Substitutions in a nanobody designed against a Microbacteriaceae Fe-S oxidoreductase

The target was an Fe-S oxidoreductase from Microbacteriaceae, or possibly one domain of it: MRLGVRWNSREVPHPSVPEPLHSAIHAQEAEHRDAEAWTLTWLEGRAHCRLDALVLVAEQPDGSVSVTSLVGDALSADDDDDDWLT

The starting nanobody, numbered sequentially rather than by an antibody scheme, was: QVQLQESGGGLEQAGDSLRLSCAASGLTSSDALYGWFRQAPGKEREFVAYIDTKYDYTYYTNSVKGRFTISRDNAKNTVYLQMNSLKPEDTAVYYCARSAEGYIDDDDGYYSYWGQGTQVTVSS

The predicted pose of the binder on its target:
């Protein structure tokens, strides 16, 4: 199991951050210019990069990159799925 | 040096509840990532839950969502794991872990301090 790291927003991502996440990370920094720091954790062998408590950039089991807003209050349940409407 | 002391483990029946405590001492900062991990006999240590105390952000592994709650008491420098609806598969040694001081670019990982573990046994 890999421990997590933290680095400042809009600085070069920590070397341990998987390359496929870099473009999503940069895009989220542009959307959240007042954000302070990223936190990388490894959960079930996949990287999760969380910007403050604002957004989660994560590897999916199929190898794709997801971006999930943590703002807007996911109060419905701890078993969150695709019941958000756009 | 940061030191972590787990307590609250024991023998329970399936469906029962148990609360684990992780008391931290030697702190220079209250901001940290605290995690609970567990290791069952013959298995690798697995992640259970973490709390980022700077943002009050919590995250749980899927097998414990809705049953376990991680929380903190900053006045006591203590993190808790409330375990409800216990199952025999929750049987493990439970470890508390904490991120290092000065965790931005100063260390290879956030879980630099580990407790000795507390045994939780759930019988059917």
């Amino acid at each position: 199991m890999r421990l997590g790291v933290r680095w400042n927003s809009r600085e070069v991502p920590h070397p341990s951050v998987p390359e496929p996440l870099h473009s999503a990370i940069h895009a989220q920094e542009a959307e959240h210019r007042d954000a302070e720091a990223w936190t990388l954790t490894w959960l079930e062998g996949r990287a999760h990069c969380r910007l403050d408590a604002l957004v989660l950039v994560a590897e999916q089991p199929d190898g794709s990159v997801s971006v999930t807003s943590l703002v807007g209050d996911a109060l419905s349940a701890d078993d969150d799925d695709d019941d958000w409407l756009t | 040096q940061v030191q972590l002391q787990e307590s609250g483990g024991g023998l329970e029946q399936a469906g029962d509840s148990l609360r684990l405590s992780c008391a931290a001492s030697g702190l220079t900062s209250s901001d940290a990532l605290y995690g609970w991990f567990r290791q069952a006999p013959g298995k690798e240590r697995e992640f259970v839950a973490y709390i980022d105390t700077k943002y009050d952000y919590t995250y749980y592994t899927n097998s414990v969502k809705g049953r376990f709650t991680i929380s903190r008491d900053n006045a006591k420098n203590t993190v808790y794991l409330q375990m409800n609806s216990l199952k025999p598969e929750d049987t493990a040694v439970y470890y508390c872990a904490r991120s290092a001081e000065g965790y931005i670019d100063d260390d290879d990982g956030y879980y630099s301090y580990w407790g000795q573990g507390t045994q939780v046994t759930v019988s059917s």

All structures and binding outcomes were computed, and none was measured.

The first mutant carried G109L in CDR3, where the binder's Gly109 grazed target Leu3, Gly4 and Val5. Per the model, binding moved downward relative to the starting design, which remained the reference. Leu109 rested on target Gly4 and formed backbone hydrogen bonds with Leu3 and Gly4, so the contacts did not explain the decline.

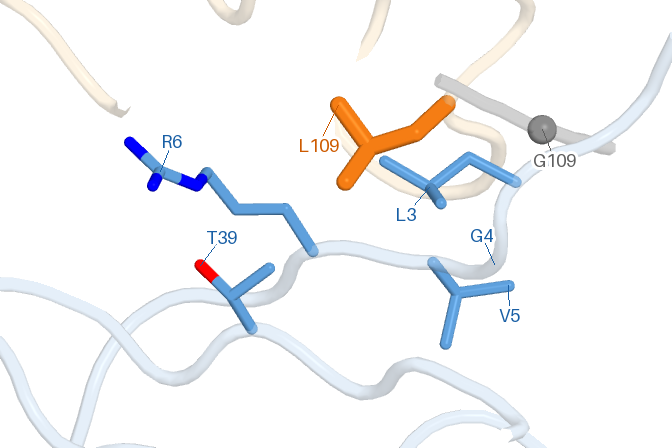
G109L is shown with target Leu3, Gly4 and Val5, with the old side chain in gray, the new one in orange and target residues in blue. Dashes in these pictures mark polar contacts in a single prediction; the description keeps to bonds found in a majority of the models.

Y50F removed the hydroxyl of Tyr50 in CDR2, a residue that lay against target Thr41 and hydrogen-bonded to target Arg50. The substitution was expected to weaken the complex greatly. The mutant could not be placed reliably on the target. Because the ring was retained, the loss suggested that the hydrogen bond mattered.

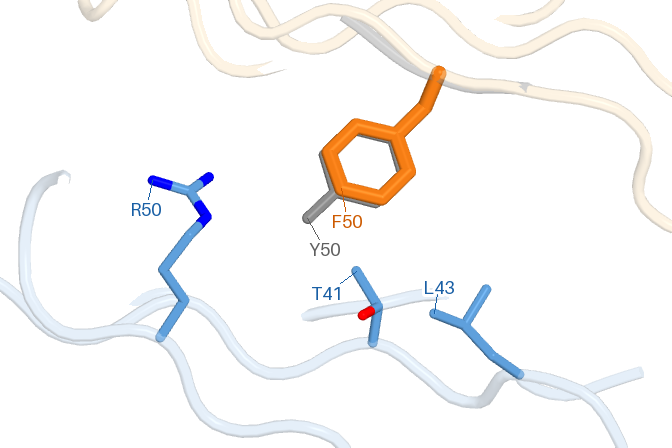
Y50F is overlaid on the reference pose beside target Thr41, Leu43 and Arg50.

D52Y replaced the binder's Asp52, a CDR2 residue that pressed against target Arg50 in a salt bridge. Its computed effect on binding was strongly unfavorable. No dependable arrangement of the complex emerged, probably because a bulky, neutral tyrosine could not reproduce the charge pairing.

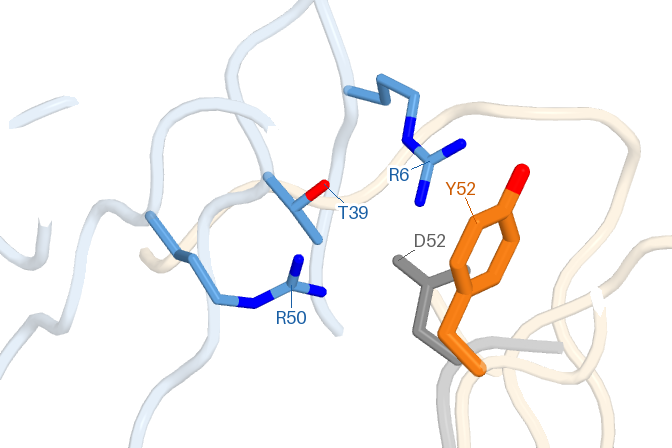
D52Y is superimposed on the reference pose with target Arg6, Thr39 and Arg50.

G109P put proline in place of the CDR3 glycine that skimmed target Leu3, Gly4 and Val5. Predicted binding was essentially unchanged, and the substitution was not kept. Pro109 had no persistent partner. Elsewhere, binder Phe37 gained contact with target Leu3 and binder Asp106 with target Pro15, while binder Tyr111 lost Leu3, shifts that may have offset one another.

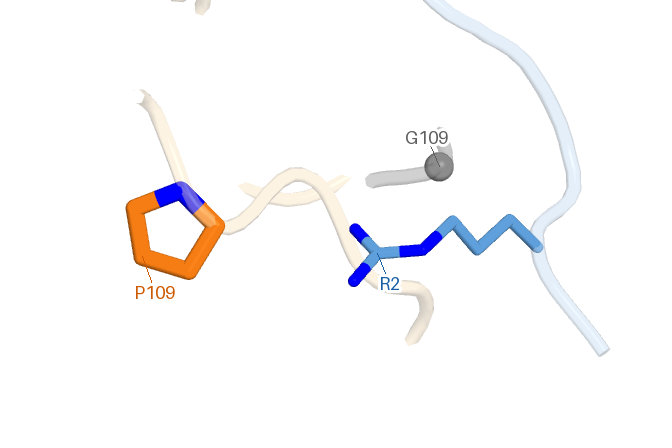
G109P is shown near target Arg2, with the earlier binder laid onto the new pose.

K54Y altered Lys54 in CDR2, which formed a salt bridge with target Glu36 but also sat near the like charge of target Arg6. Modelled binding moved sharply downward, and the binder's placement became uncertain. Losing the salt bridge apparently outweighed any relief from repulsion.

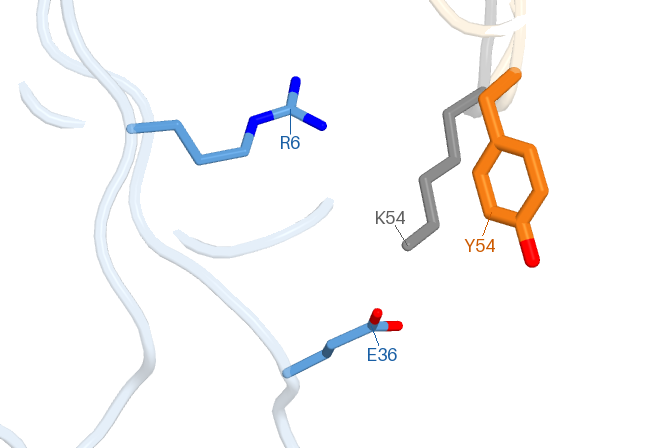
K54Y is overlaid on the reference pose beside target Arg6 and Glu36.

D105S removed a negative charge from CDR3, where Asp105 lightly brushed target Arg6 and His14. The complex was expected to remain about as stable, and the reference stood. Ser105 made only glancing contact with target Val5 and His14, while binder Phe37 picked up target Leu3. The charge at this peripheral site seemed to contribute little.

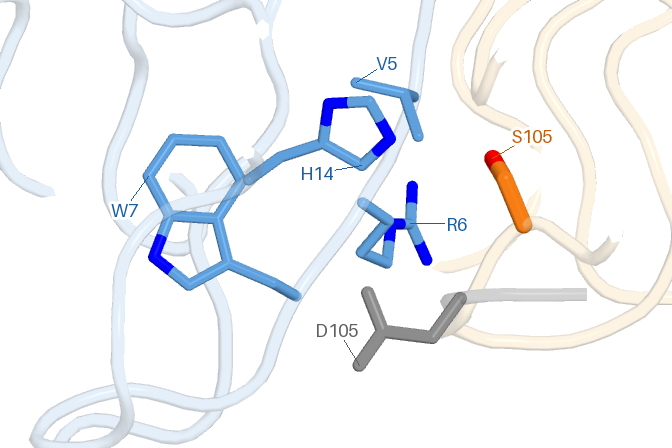
D105S is shown with target Val5, Arg6, Trp7 and His14.

Y55F took the hydroxyl from Tyr55 in CDR2, which hydrogen-bonded to the target's Asp52 and lay against both that residue and Ala53. The predicted effect on binding was favorable, and this mutant became the reference. Phe55 settled against target Arg6, Glu36 and Asp52. Binder Tyr57 gained target Ala53, and binder Lys54 was no longer close to the charge of Arg6. Freed from its hydrogen bond, the ring may have found a better seat and eased that repulsion.

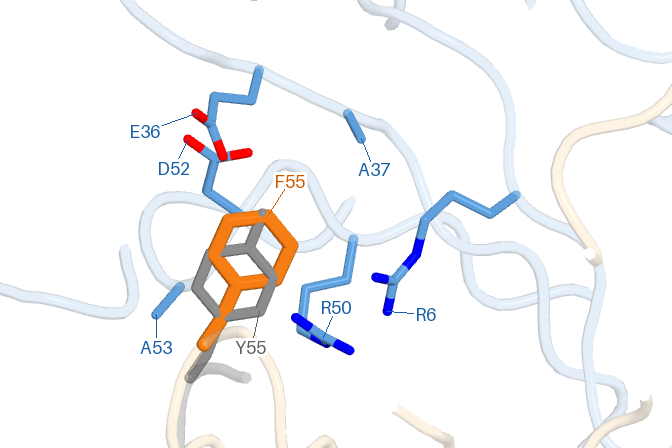
Y55F is shown among target Arg6, Glu36, Asp52 and Ala53.

Y50Q placed glutamine at the binder's Tyr50, the partner of target Thr41 and Arg50. Relative to the reference, predicted binding deteriorated severely, and no trustworthy pose was found. Glutamine can form hydrogen bonds, so this result and Y50F together implied a need for both the ring and the hydroxyl it positions.

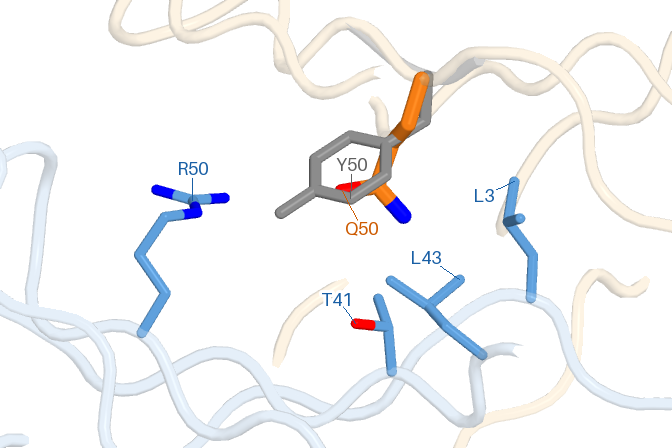
Y50Q is superimposed on the reference pose with target Leu3, Thr41, Leu43 and Arg50.

G35M added a side chain at Gly35 in CDR1, which only just reached target Leu3. Per the model, binding moved upward, and G35M joined Y55F in the reference. Met35 nestled against target Leu3 and Thr41, and binder Tyr50 shifted its packing from Thr41 to Leu43. Binder Ala97 also met Leu3, and binder Ser112 hydrogen-bonded to the backbone of target Met1. The flexible, nonpolar methionine probably filled a gap left by glycine.

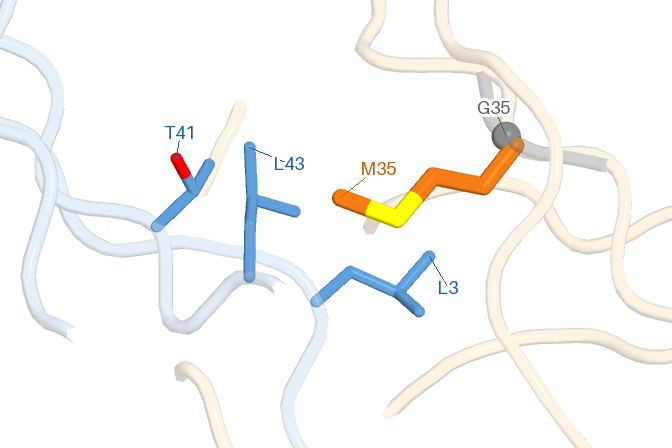
G35M is shown with target Leu3, Thr41 and Leu43.

Y57M exchanged the ring of Tyr57 in CDR2, which rested on target Arg50, Ala53 and Leu70, for a flexible chain. This was expected to weaken the complex substantially. Met57 touched the same residues, so the contacts alone did not account for the loss. A flat, rigid ring may have covered this surface more effectively, particularly the arginine.

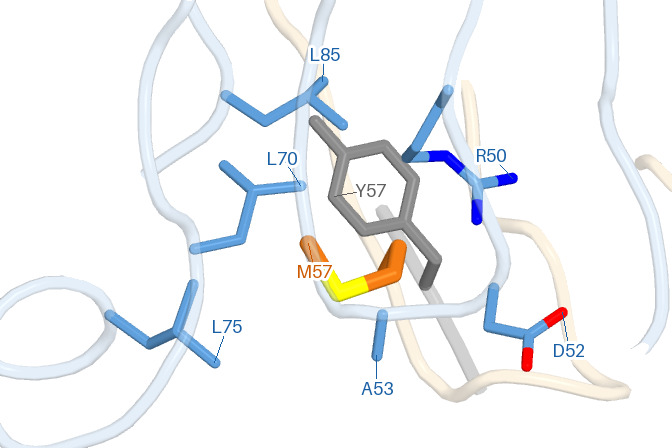
Y57M is shown among target Arg50, Asp52, Ala53 and Leu70.

G102L changed Gly102, a CDR3 residue without lasting contact with the target. The computed effect on binding was strongly favorable, and the substitution was carried into the reference. Leu102 lay against target Gly4 and Arg6 and formed a backbone-to-backbone hydrogen bond with Arg6, while binder Tyr103 gained target Trp7. Leucine probably both added nonpolar surface and restrained the loop in a shape that could pair with the target strand.

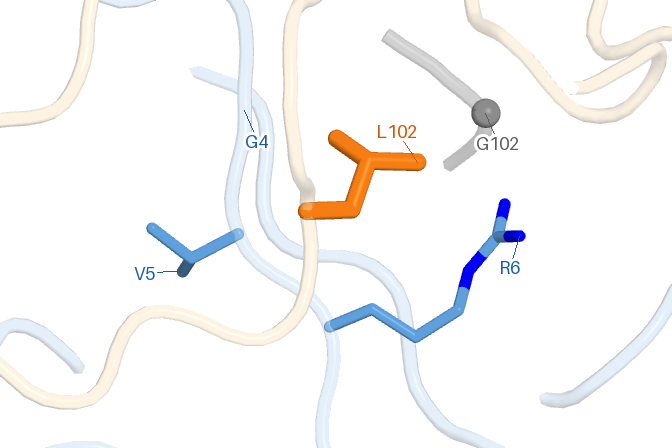
G102L is shown with target Gly4, Val5 and Arg6, with the earlier binder laid onto the new pose.

S99Y introduced an aromatic ring at Ser99 in CDR3, which sat against target Leu3. Predicted binding deteriorated markedly. Tyr99 merely grazed target Gly4, and binder Leu33, Ala97 and Tyr103 lost their respective contacts with target Thr39, Leu3 and Trp7. The larger residue appeared to pry apart a closely fitted region.

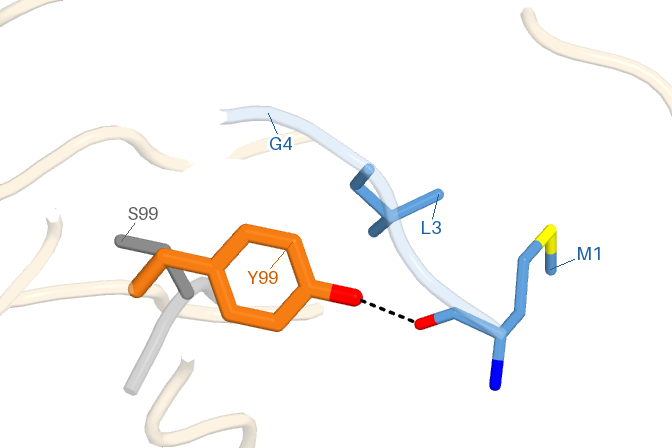
S99Y is shown with target Met1, Leu3 and Gly4.

S99F placed phenylalanine at the same binder serine beside target Leu3. In the model, binding fell far below that of the reference. Phe99 stayed on Leu3, but binder Leu33, Ala97 and Leu102 lost target Thr39, Leu3 and Gly4, respectively. Since both rings disturbed their neighbors, bulk was a likelier cause than the tyrosine hydroxyl.

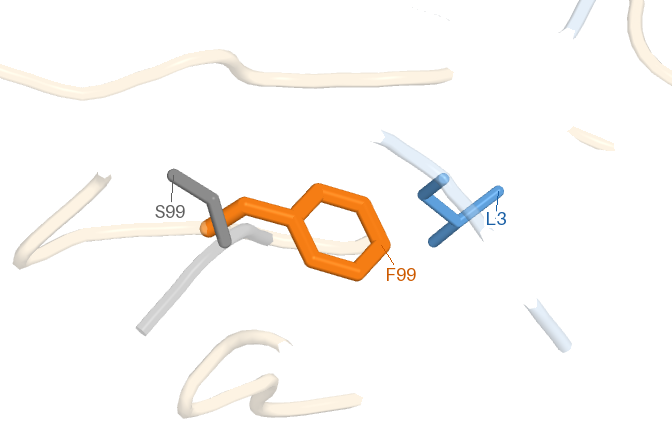
S99F is shown beside target Leu3.

Y50D put a negative charge at the binder's Tyr50, which now leaned on target Leu43 and still hydrogen-bonded to target Arg50. The complex was expected to be much weaker, and its geometry could not be settled. Although its charge complements arginine, aspartate was presumably too short to replace the tyrosine's reach and packing.

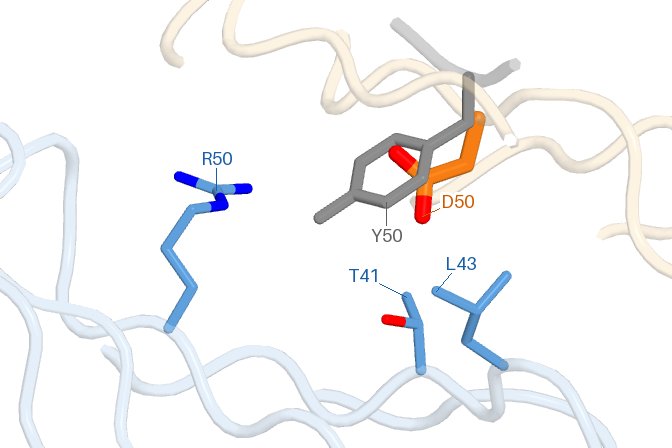
Y50D is overlaid on the reference pose with target Thr41, Leu43 and Arg50.

D107S replaced Asp107 in CDR3, which had no consistent target partner. The predicted effect on binding was neutral, and the reference was retained. Ser107 likewise did not engage the target, suggesting that this side chain lay outside the working interface.

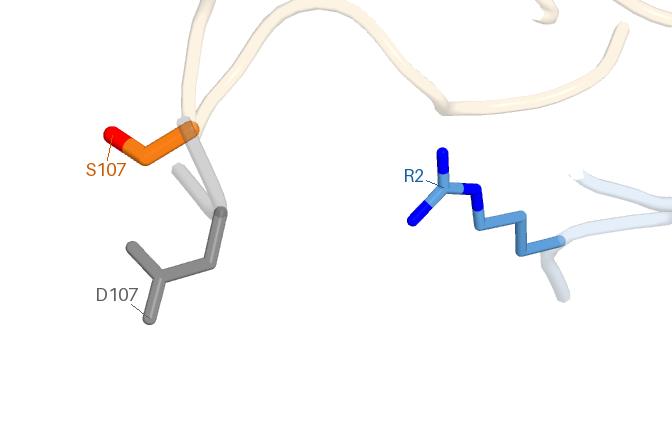
D107S is shown with target Arg2.

Y103H gave the binder a smaller ring at Tyr103, which lay along target Arg6 and Trp7. Computed binding persisted at about the reference level, and the substitution was not adopted. His103 kept those contacts and added a hydrogen bond to the Arg6 backbone, which may only have compensated for its reduced surface.

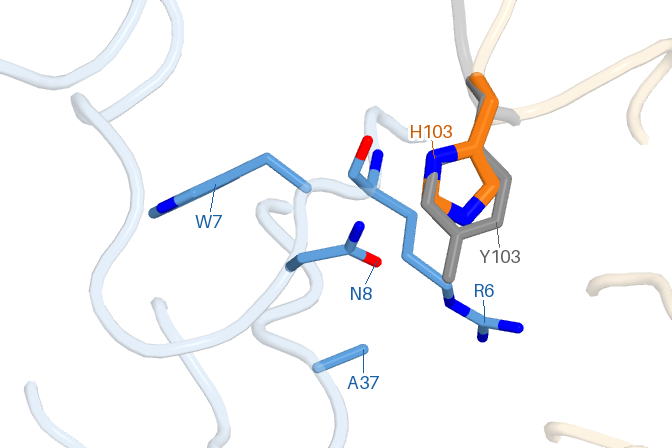
Y103H is shown among target Arg6, Trp7, Asn8 and Ala37.

I104W enlarged Ile104 in CDR3, which in the reference contacted target Arg2. Per the model, binding moved neither up nor down appreciably, so isoleucine stayed. Trp104 lay against target His14 and Pro15 instead, apparently trading one patch for another of similar value.

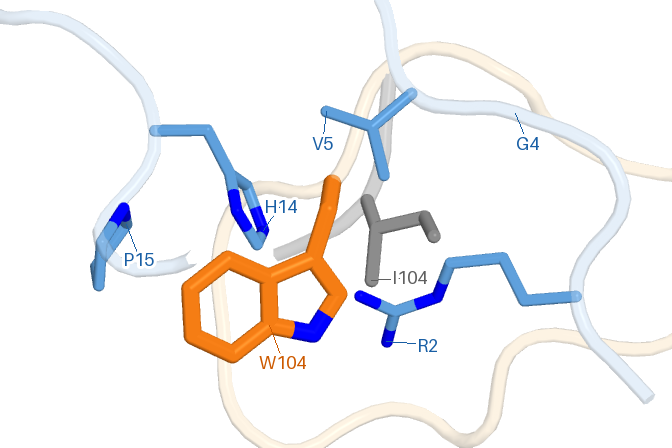
I104W is shown with target Arg2, His14 and Pro15.

D106Y substituted tyrosine for Asp106, a CDR3 residue that made no sustained contact with the target. It was expected to leave the strength of the complex about the same and was not carried forward. Tyr106 found no partner either, which probably explained the tolerance, although binder Ile104 gained a backbone hydrogen bond to target His14.

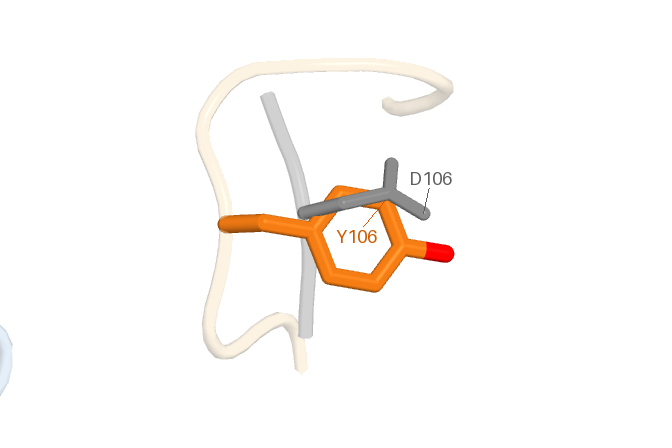
D106Y is shown with no target residue near enough to be drawn.

D52R reversed the charge of the binder's Asp52, which by now formed salt bridges with target Arg6 and Arg50 and pressed against the latter. The computed effect on binding was strongly unfavorable, and the mutant had no reliable placement. Arginine would be repelled by those residues, and together with D52Y the result pointed to a need for a compact acidic side chain.

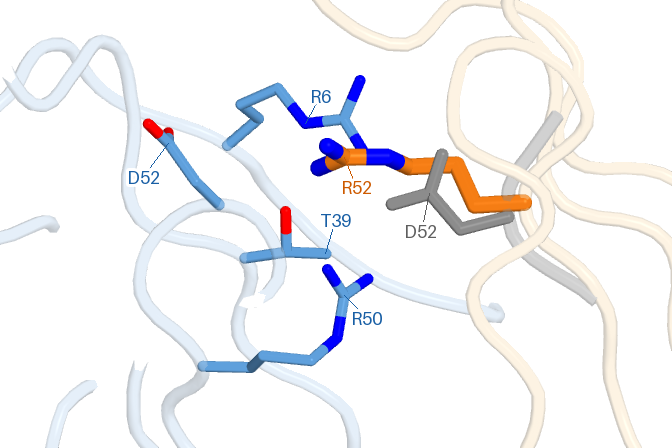
D52R is superimposed on the reference pose with the target's Arg6, Thr39, Arg50 and Asp52.

The best design combined G35M, Y55F and G102L, had a confidently modelled interface and was predicted to bind far better than the starting nanobody: QVQLQESGGGLEQAGDSLRLSCAASGLTSSDALYMWFRQAPGKEREFVAYIDTKFDYTYYTNSVKGRFTISRDNAKNTVYLQMNSLKPEDTAVYYCARSAELYIDDDDGYYSYWGQGTQVTVSS

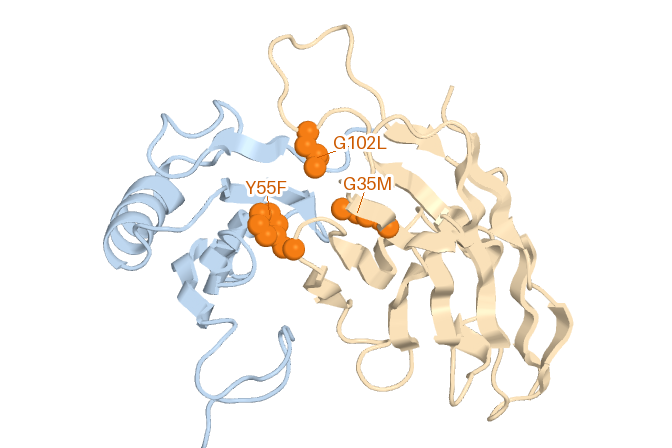
The whole final complex is shown with the target in pale blue, the binder in pale orange and the side chains changed by G35M, Y55F and G102L as orange spheres.

Overall, the predictions favored a binder whose CDR2 complemented the target's charged residues: tyrosine at position 50 to hydrogen-bond with Arg50, aspartate at 52 to pair with Arg6 and Arg50, and lysine at 54 to pair with Glu36. Beside these, they preferred phenylalanine to tyrosine at 55, and tyrosine to methionine at 57. They also rewarded nonpolar side chains in place of certain binder glycines, namely methionine at 35 against target Leu3 and Thr41 and, most of all, leucine at 102 against target Gly4 and Arg6. Binder positions 103 to 107 tolerated the substitutions tried but gained nothing from them. The changes to avoid, according to the predictions, were leucine at 109, bulky rings in place of the small serine at 99, removal of the ring at 57, loss of the ring or hydroxyl at 50, and loss of the complementary charges at 52 and 54.